# Helical minibinder against a Pseudomonas indica excisionase-family protein

The starting design is an 82-residue minibinder that lays the second of its three helices across a largely hydrophobic surface of its target, an excisionase-family DNA binding domain-containing protein from Pseudomonas indica.

Target sequence: MKLEELSPAQFVEYPRYISVTRFAELIGLGEQQEIVATWIESGKLPVRRFGKQILVDLEELERRIQQP

Starting binder sequence: MSEIMKILRKLLPKMGPSGRIAVLAFYVAMQLYEEVKKKIEKGEEDEEKRKKLEKLMEILKKLLKRIMRQLISFLRRMRASQ

Backbone model:
């Protein structure tokens, strides 16, 4: 649902990190966060730990997409 | 599959932050889908584990379809606003 509202003008700056919850909400998996946890456990979704918080590393993910 | 990723890589720098997140999510979902598909094709698991993998695969298929529709819709809006 929120993906349709996300145009280029919605964000002024692109964050390097976002919370796992925010990432799930933006892709419509807010109620199915178990699948996001599976992505983290399998290593498919790169994260970085800041104390007790775990955040999605968007820069690392972009780097992986651009590698063959 | 490789062709889809080539297209998405070209589009990534042209998208706003939310579109980029959608492309990244599509990439991650695709990788897990392929892994689950391989496990099912190997046929090594008992029936209970196989059912769980099939459920996961169906969830991933629906997610991939939804994200792709939204990416296509985004691209159409970009063209219309030119």
């Amino acid at each position: 649902m929120k993906l349709e509202e996300l145009s280029p003008a919605q964000f002024v700056e692109y964050p390097r990190y976002i919370s796992v919850t925010r990432f799930a909400e933006l892709i419509g998996l807010g109620e199915q966060q178990e699948i996001v946890a599976t992505w983290i456990e399998s290593g498919k979704l790169p994260v970085r730990r800041f104390g007790k918080q775990i955040l999605v590393d968007l820069e690392e993910l972009e780097r992986r997409i651009q590698q063959p | 599959m490789s062709e889809i990723m080539k297209i998405l890589r070209k589009l990534l720098p042209k998208m706003g932050p939310s579109g980029r997140i959608a492309v990244l999510a599509f990439y991650v979902a695709m990788q897990l889908y392929e892994e689950v598909k391989k496990k099912i094709e190997k046929g090594e698991e008992d029936e209970e584990k196989r059912k769980k993998l099939e459920k996961l695969m169906e969830i991933l298929k629906k997610l991939l379809k939804r994200i792709m529709r939204q990416l296509i819709s985004f691209l159409r809006r970009m063209r219309a606003s030119q």

Along helix 2, binder I21, L24, A25, Y27 and V28 cover target F23, L26, I27, W39, L45, L58, L61 and I65, while binder E35 forms a salt bridge with target K44. Helix 1 meets the target around E62 and I65, and helix 3 reaches target L3, G28, L29 and W39.

All structures and outcomes here are computed predictions, and real binding may differ. Each mutant is built on the current lead, the best design up to that point.

## 1. F74->K

F74->K, in helix 3, leaves predicted affinity about the same and is not kept. The phenylalanine only grazes target L6, and the lysine is just as loosely associated with target L3 and E4, so little contact is at stake.

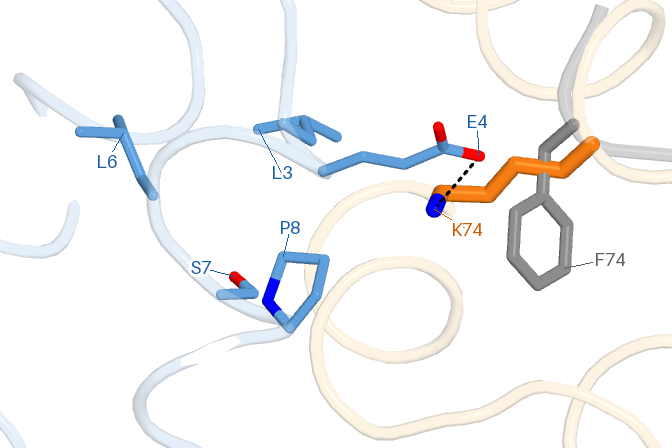
F74->K with the old side chain in gray, the new one in orange, and target residues including L3, E4 and L6 in blue. Each close-up shows one of several predicted models, with close polar atoms joined by dashes; only those that persist from model to model count as bonds in the text.

## 2. R77->K

R77->K is predicted to be harmless but brings no gain, so the lead stands. Either side chain offers a positive charge from helix 3 in marginal contact with target E4. Binder R66 stops resting against target G28, at no evident cost.

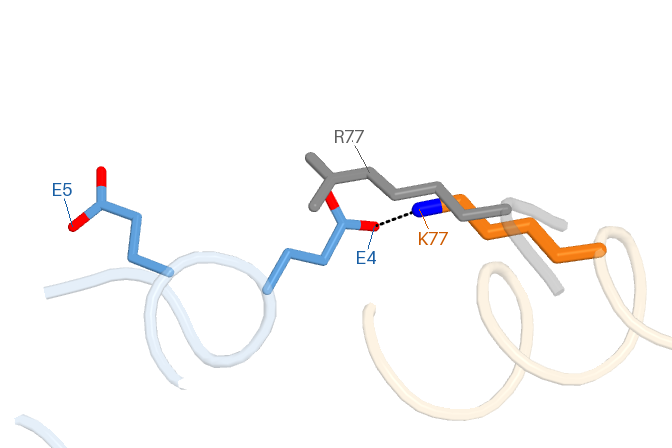
R77->K beside target E4 and E5.

## 3. Q70->M

Q70->M is predicted to improve binding, and this mutant becomes the current lead. The helix 3 position lies against target L3 before and after. Methionine replaces a polar amide with a flexible, nonpolar chain, which probably makes a better partner for leucine.

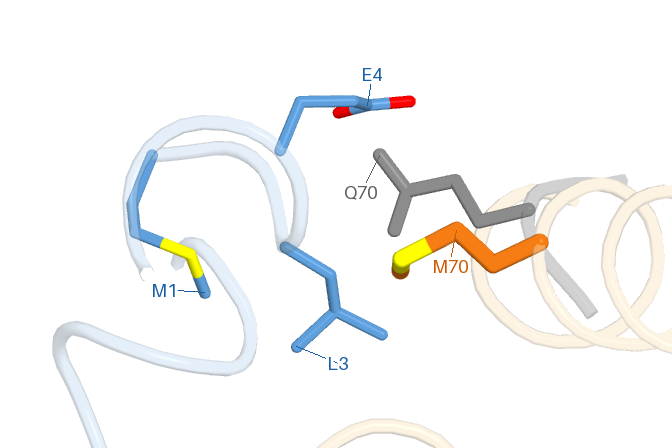
Q70->M with target M1, L3 and E4.

## 4. S18->K + L32->A

With S18->K + L32->A, both in helix 2, predicted affinity rises sharply, and the pair is carried forward. Binder S18 skims target L3, L6 and F11, whereas K18 finds no consistent partner. Binder L32 lies against target T38 and W39, and the smaller A32 against W39 and K44.

Elsewhere, binder I21 trades target Y14 for F23, while binder P17 and V28 lose target F11 and L45, respectively. Less bulk beside the tryptophan may let the helix settle differently, but neither substitution can be credited alone.

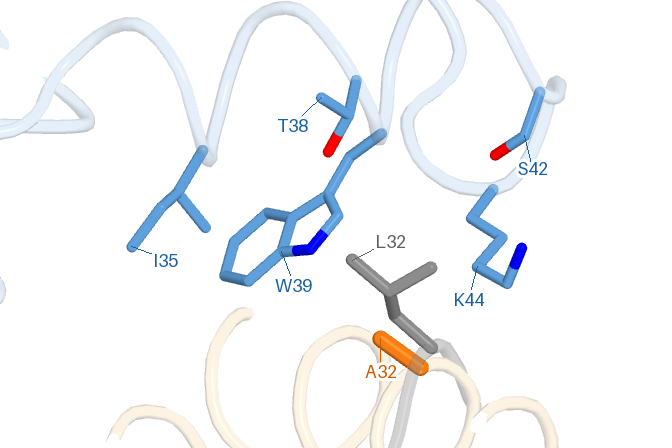
L32->A near target T38, W39 and K44.

## 5. A25->L

A25->L is predicted to impair binding severely and is dropped. In the current lead, this alanine in the middle of helix 2 sits against target F23 and I27. The mutant cannot be placed reliably on the target, so its contacts are unknown. Leucine suits such neighbors chemically, which suggests that the trouble is lack of room.

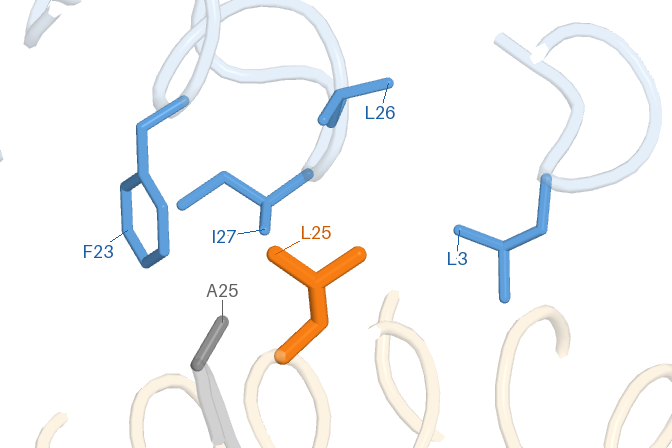
A25->L with target L3, F23, L26 and I27.

## 6. R9->Y + Y27->F

Predicted affinity decreases with R9->Y + Y27->F, and the lead is unchanged. Binder R9, in helix 1, hydrogen-bonds to the backbone of target I65 and Q67; tyrosine leans on target I65 and Q66 without those bonds. In helix 2, F27 keeps target L61 and I65 but loses R64, and binder L24 gains target I65. The missing hydrogen bonds are a plausible cause, though this mutant does not separate the two substitutions.

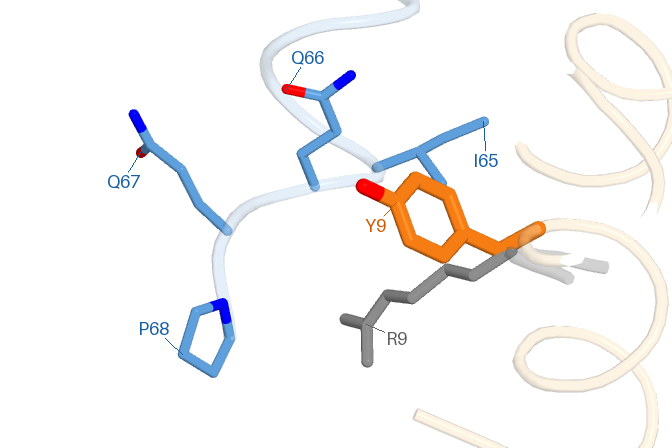
R9->Y beside target I65, Q66, Q67 and P68.

## 7. A25->G

A25->G is predicted to be helpful and joins the current lead. Alanine presses against target F23 and I27, while glycine only brushes them, so added contact does not explain the gain. Taken with the leucine result, it suggests a tight spot where helix 2 fits best with no side chain at all.

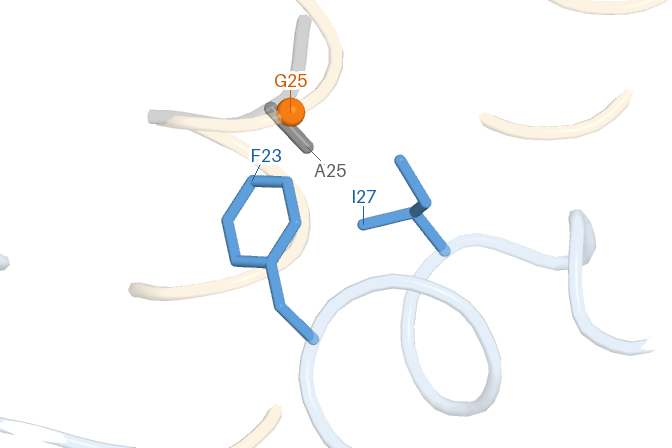
A25->G facing target F23 and I27.

## 8. P17->A

P17->A makes little difference to predicted affinity and is not adopted. Both residues, early in helix 2, contact target Y14. A small nonpolar group seems to be enough here, with or without proline's rigid ring.

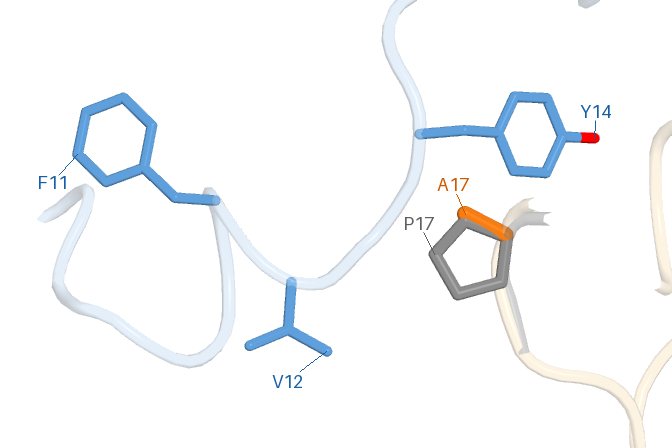
P17->A near target F11, V12 and Y14.

## 9. R20->E + A29->Q

Predicted affinity falls steeply with R20->E + A29->Q, and neither helix 2 substitution is kept. Binder R20 lies along target Y14 and forms a salt bridge with target E62. Glutamate gives up both interactions and puts a negative charge beside that carboxylate. Binder Q29 retains the alanine's contact with target W39 and adds a hydrogen bond to it.

Other binder residues gain contacts with target Y14 and I35, but lose contacts with target E62 and W39 and a hydrogen bond to the G28 backbone. Charge repulsion is a likely cause, although the added bulk at binder position 29 may contribute.

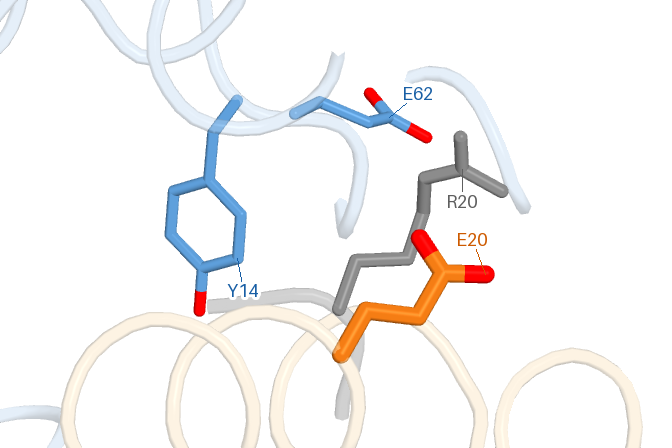
R20->E with target Y14 and E62.

## 10. I21->D

I21->D is predicted to be very harmful and is discarded. The isoleucine projects from helix 2 into a cluster of target F23, L26 and L58. With aspartate, no dependable bound arrangement emerges. Burying a carboxylate among nonpolar side chains would strip away its water without supplying a partner, which probably accounts for the loss.

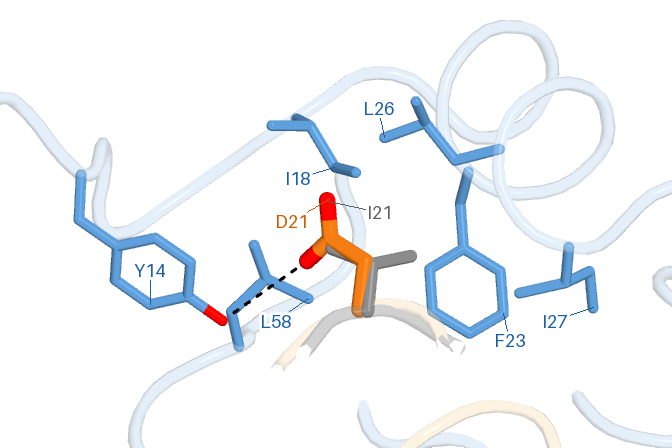
I21->D among target residues including F23, L26 and L58.

## 11. Q31->M

Predicted affinity holds steady with Q31->M, so the lead stays. This helix 2 glutamine hardly reaches target K44, whereas methionine lies against it. Extra contact with a flexible lysine appears to be worth little.

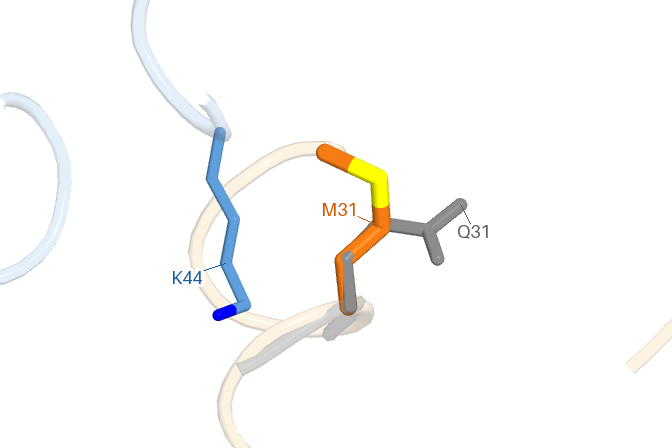
Q31->M beside target K44.

## 12. P13->K

P13->K is predicted to be neutral and is not retained. Neither residue makes lasting contact with the target from this helix 1 position. Lysine generally suits a helix better than proline, but no benefit shows here.

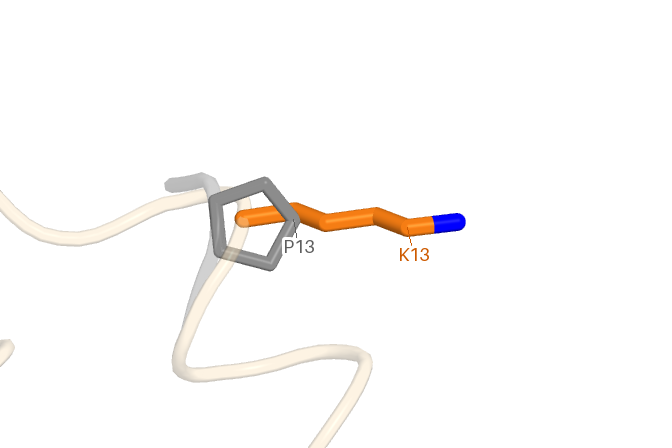
P13->K, with no target residue near enough to draw.

## 13. E35->D

E35->D leaves predicted binding essentially unchanged and is set aside. Although shorter by one methylene, aspartate still reaches from helix 2 to target K44 and preserves the salt bridge, which fits the similar result.

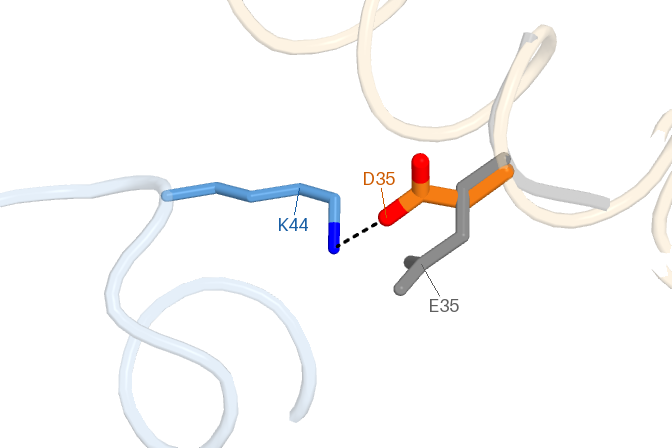
E35->D next to target K44.

## 14. E35->A

E35->A is predicted to be harmless, without displacing the current lead. Alanine loses the salt bridge and keeps only a glancing contact with target K44, while binder R9 picks up target Q66. The bridge therefore seems to contribute little, as is common when water competes for both charges.

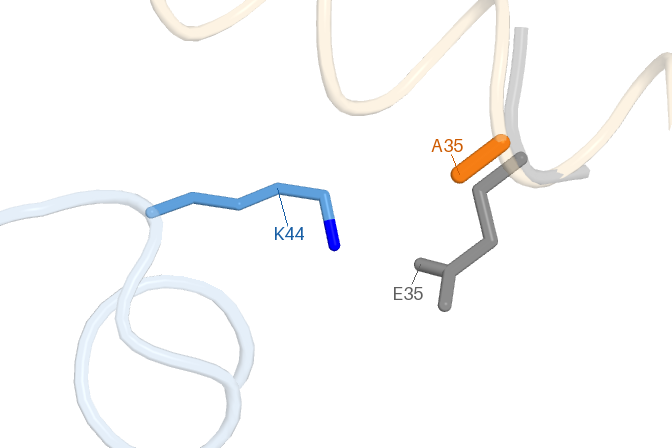
E35->A next to target K44.

## 15. Q31->M + E35->D

Combining Q31->M + E35->D has no clear effect on predicted affinity, and the pair is not kept. Methionine adds contact with target K44, aspartate maintains the salt bridge to it, and binder V28 regains target L45. Two individually neutral substitutions around this lysine remain neutral together.

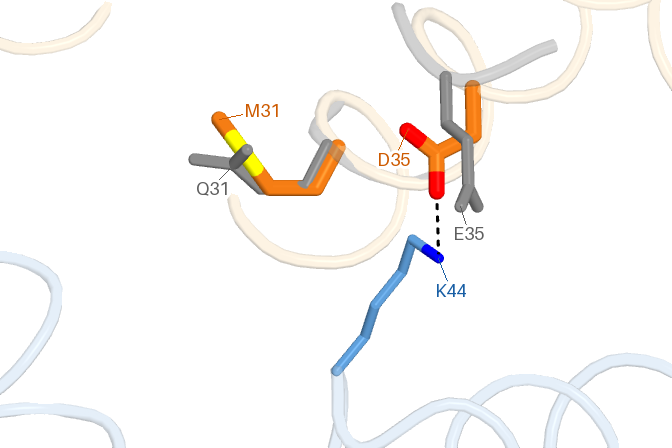
Q31->M + E35->D around target K44.

## 16. Y27->F

On its own, Y27->F is predicted to be harmless, and the lead keeps its tyrosine. Both rings rest on target L61, R64 and I65, so the hydroxyl looks dispensable. This points to R9->Y as the likelier source of the loss in mutant 6, although the lead has since acquired G25.

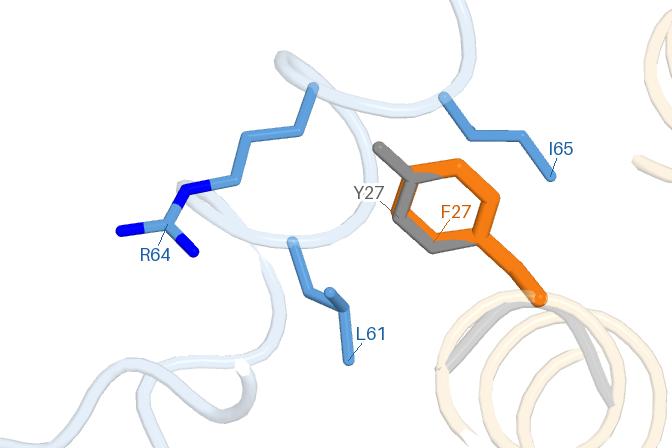
Y27->F against target L61, R64 and I65.

## 17. K10->E

Predicted affinity increases with K10->E, which is taken into the lead. Neither side chain engages the target consistently from helix 1, so direct contacts do not explain the result. Elsewhere, binder V28 gains target L45, and binder L56 and I59 reach target I35, while binder L63 and M70 lose target W39 and I27, respectively. An acidic residue in this lysine- and arginine-rich binder might ease internal repulsion and shift the helices, but that is conjecture.

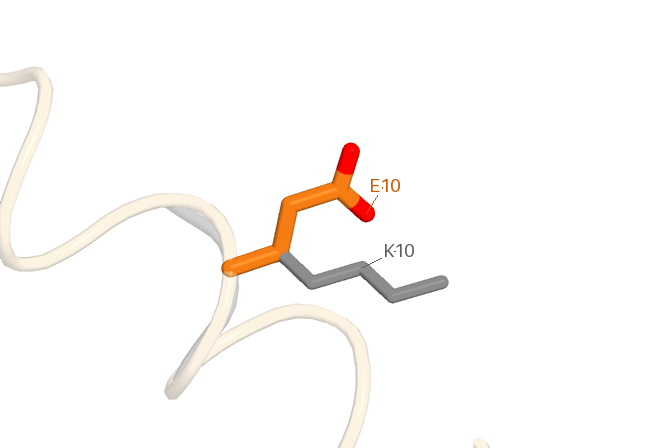
K10->E, with no target residue near enough to draw.

## The final design and what the target favors

The best design overall carries K10->E + S18->K + A25->G + L32->A + Q70->M. It is predicted to bind far better than the starting design, and its interface is modelled with confidence.

Final binder sequence: MSEIMKILRELLPKMGPKGRIAVLGFYVAMQAYEEVKKKIEKGEEDEEKRKKLEKLMEILKKLLKRIMRMLISFLRRMRASQ

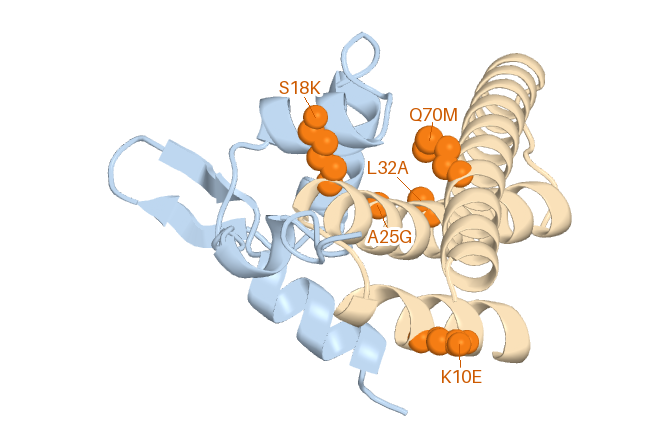
The final complex, with the target in pale blue, the binder in pale orange and side chains that differ from the start as orange spheres.

The predictions favor a nonpolar face on helix 2, with binder I21 against target F23 and L26, and binder L24, Y27 and V28 covering target W39, L45, L58, L61 and I65. Of these, L24 and V28 are supported by contacts alone, and position 27 accepts tyrosine or phenylalanine. Small residues belong among the large ones: glycine is preferred at binder position 25, and alanine at 32 is favored when introduced with K18. In helix 3, methionine is preferred to glutamine at position 70.

Around this core, the predictions favor keeping binder R9 for its hydrogen bonds to the target backbone and binder R20 for its salt bridge with target E62, though the evidence for each comes from a double mutant. Glutamate at binder position 10 appears to help indirectly, while positions 13, 17, 31, 35, 74 and 77 tolerate the substitutions tried. The clearest things to avoid in the binder are bulk at 25 and a buried negative charge at 21, and probably also an acid at 20 or the loss of the hydrogen bonds from 9.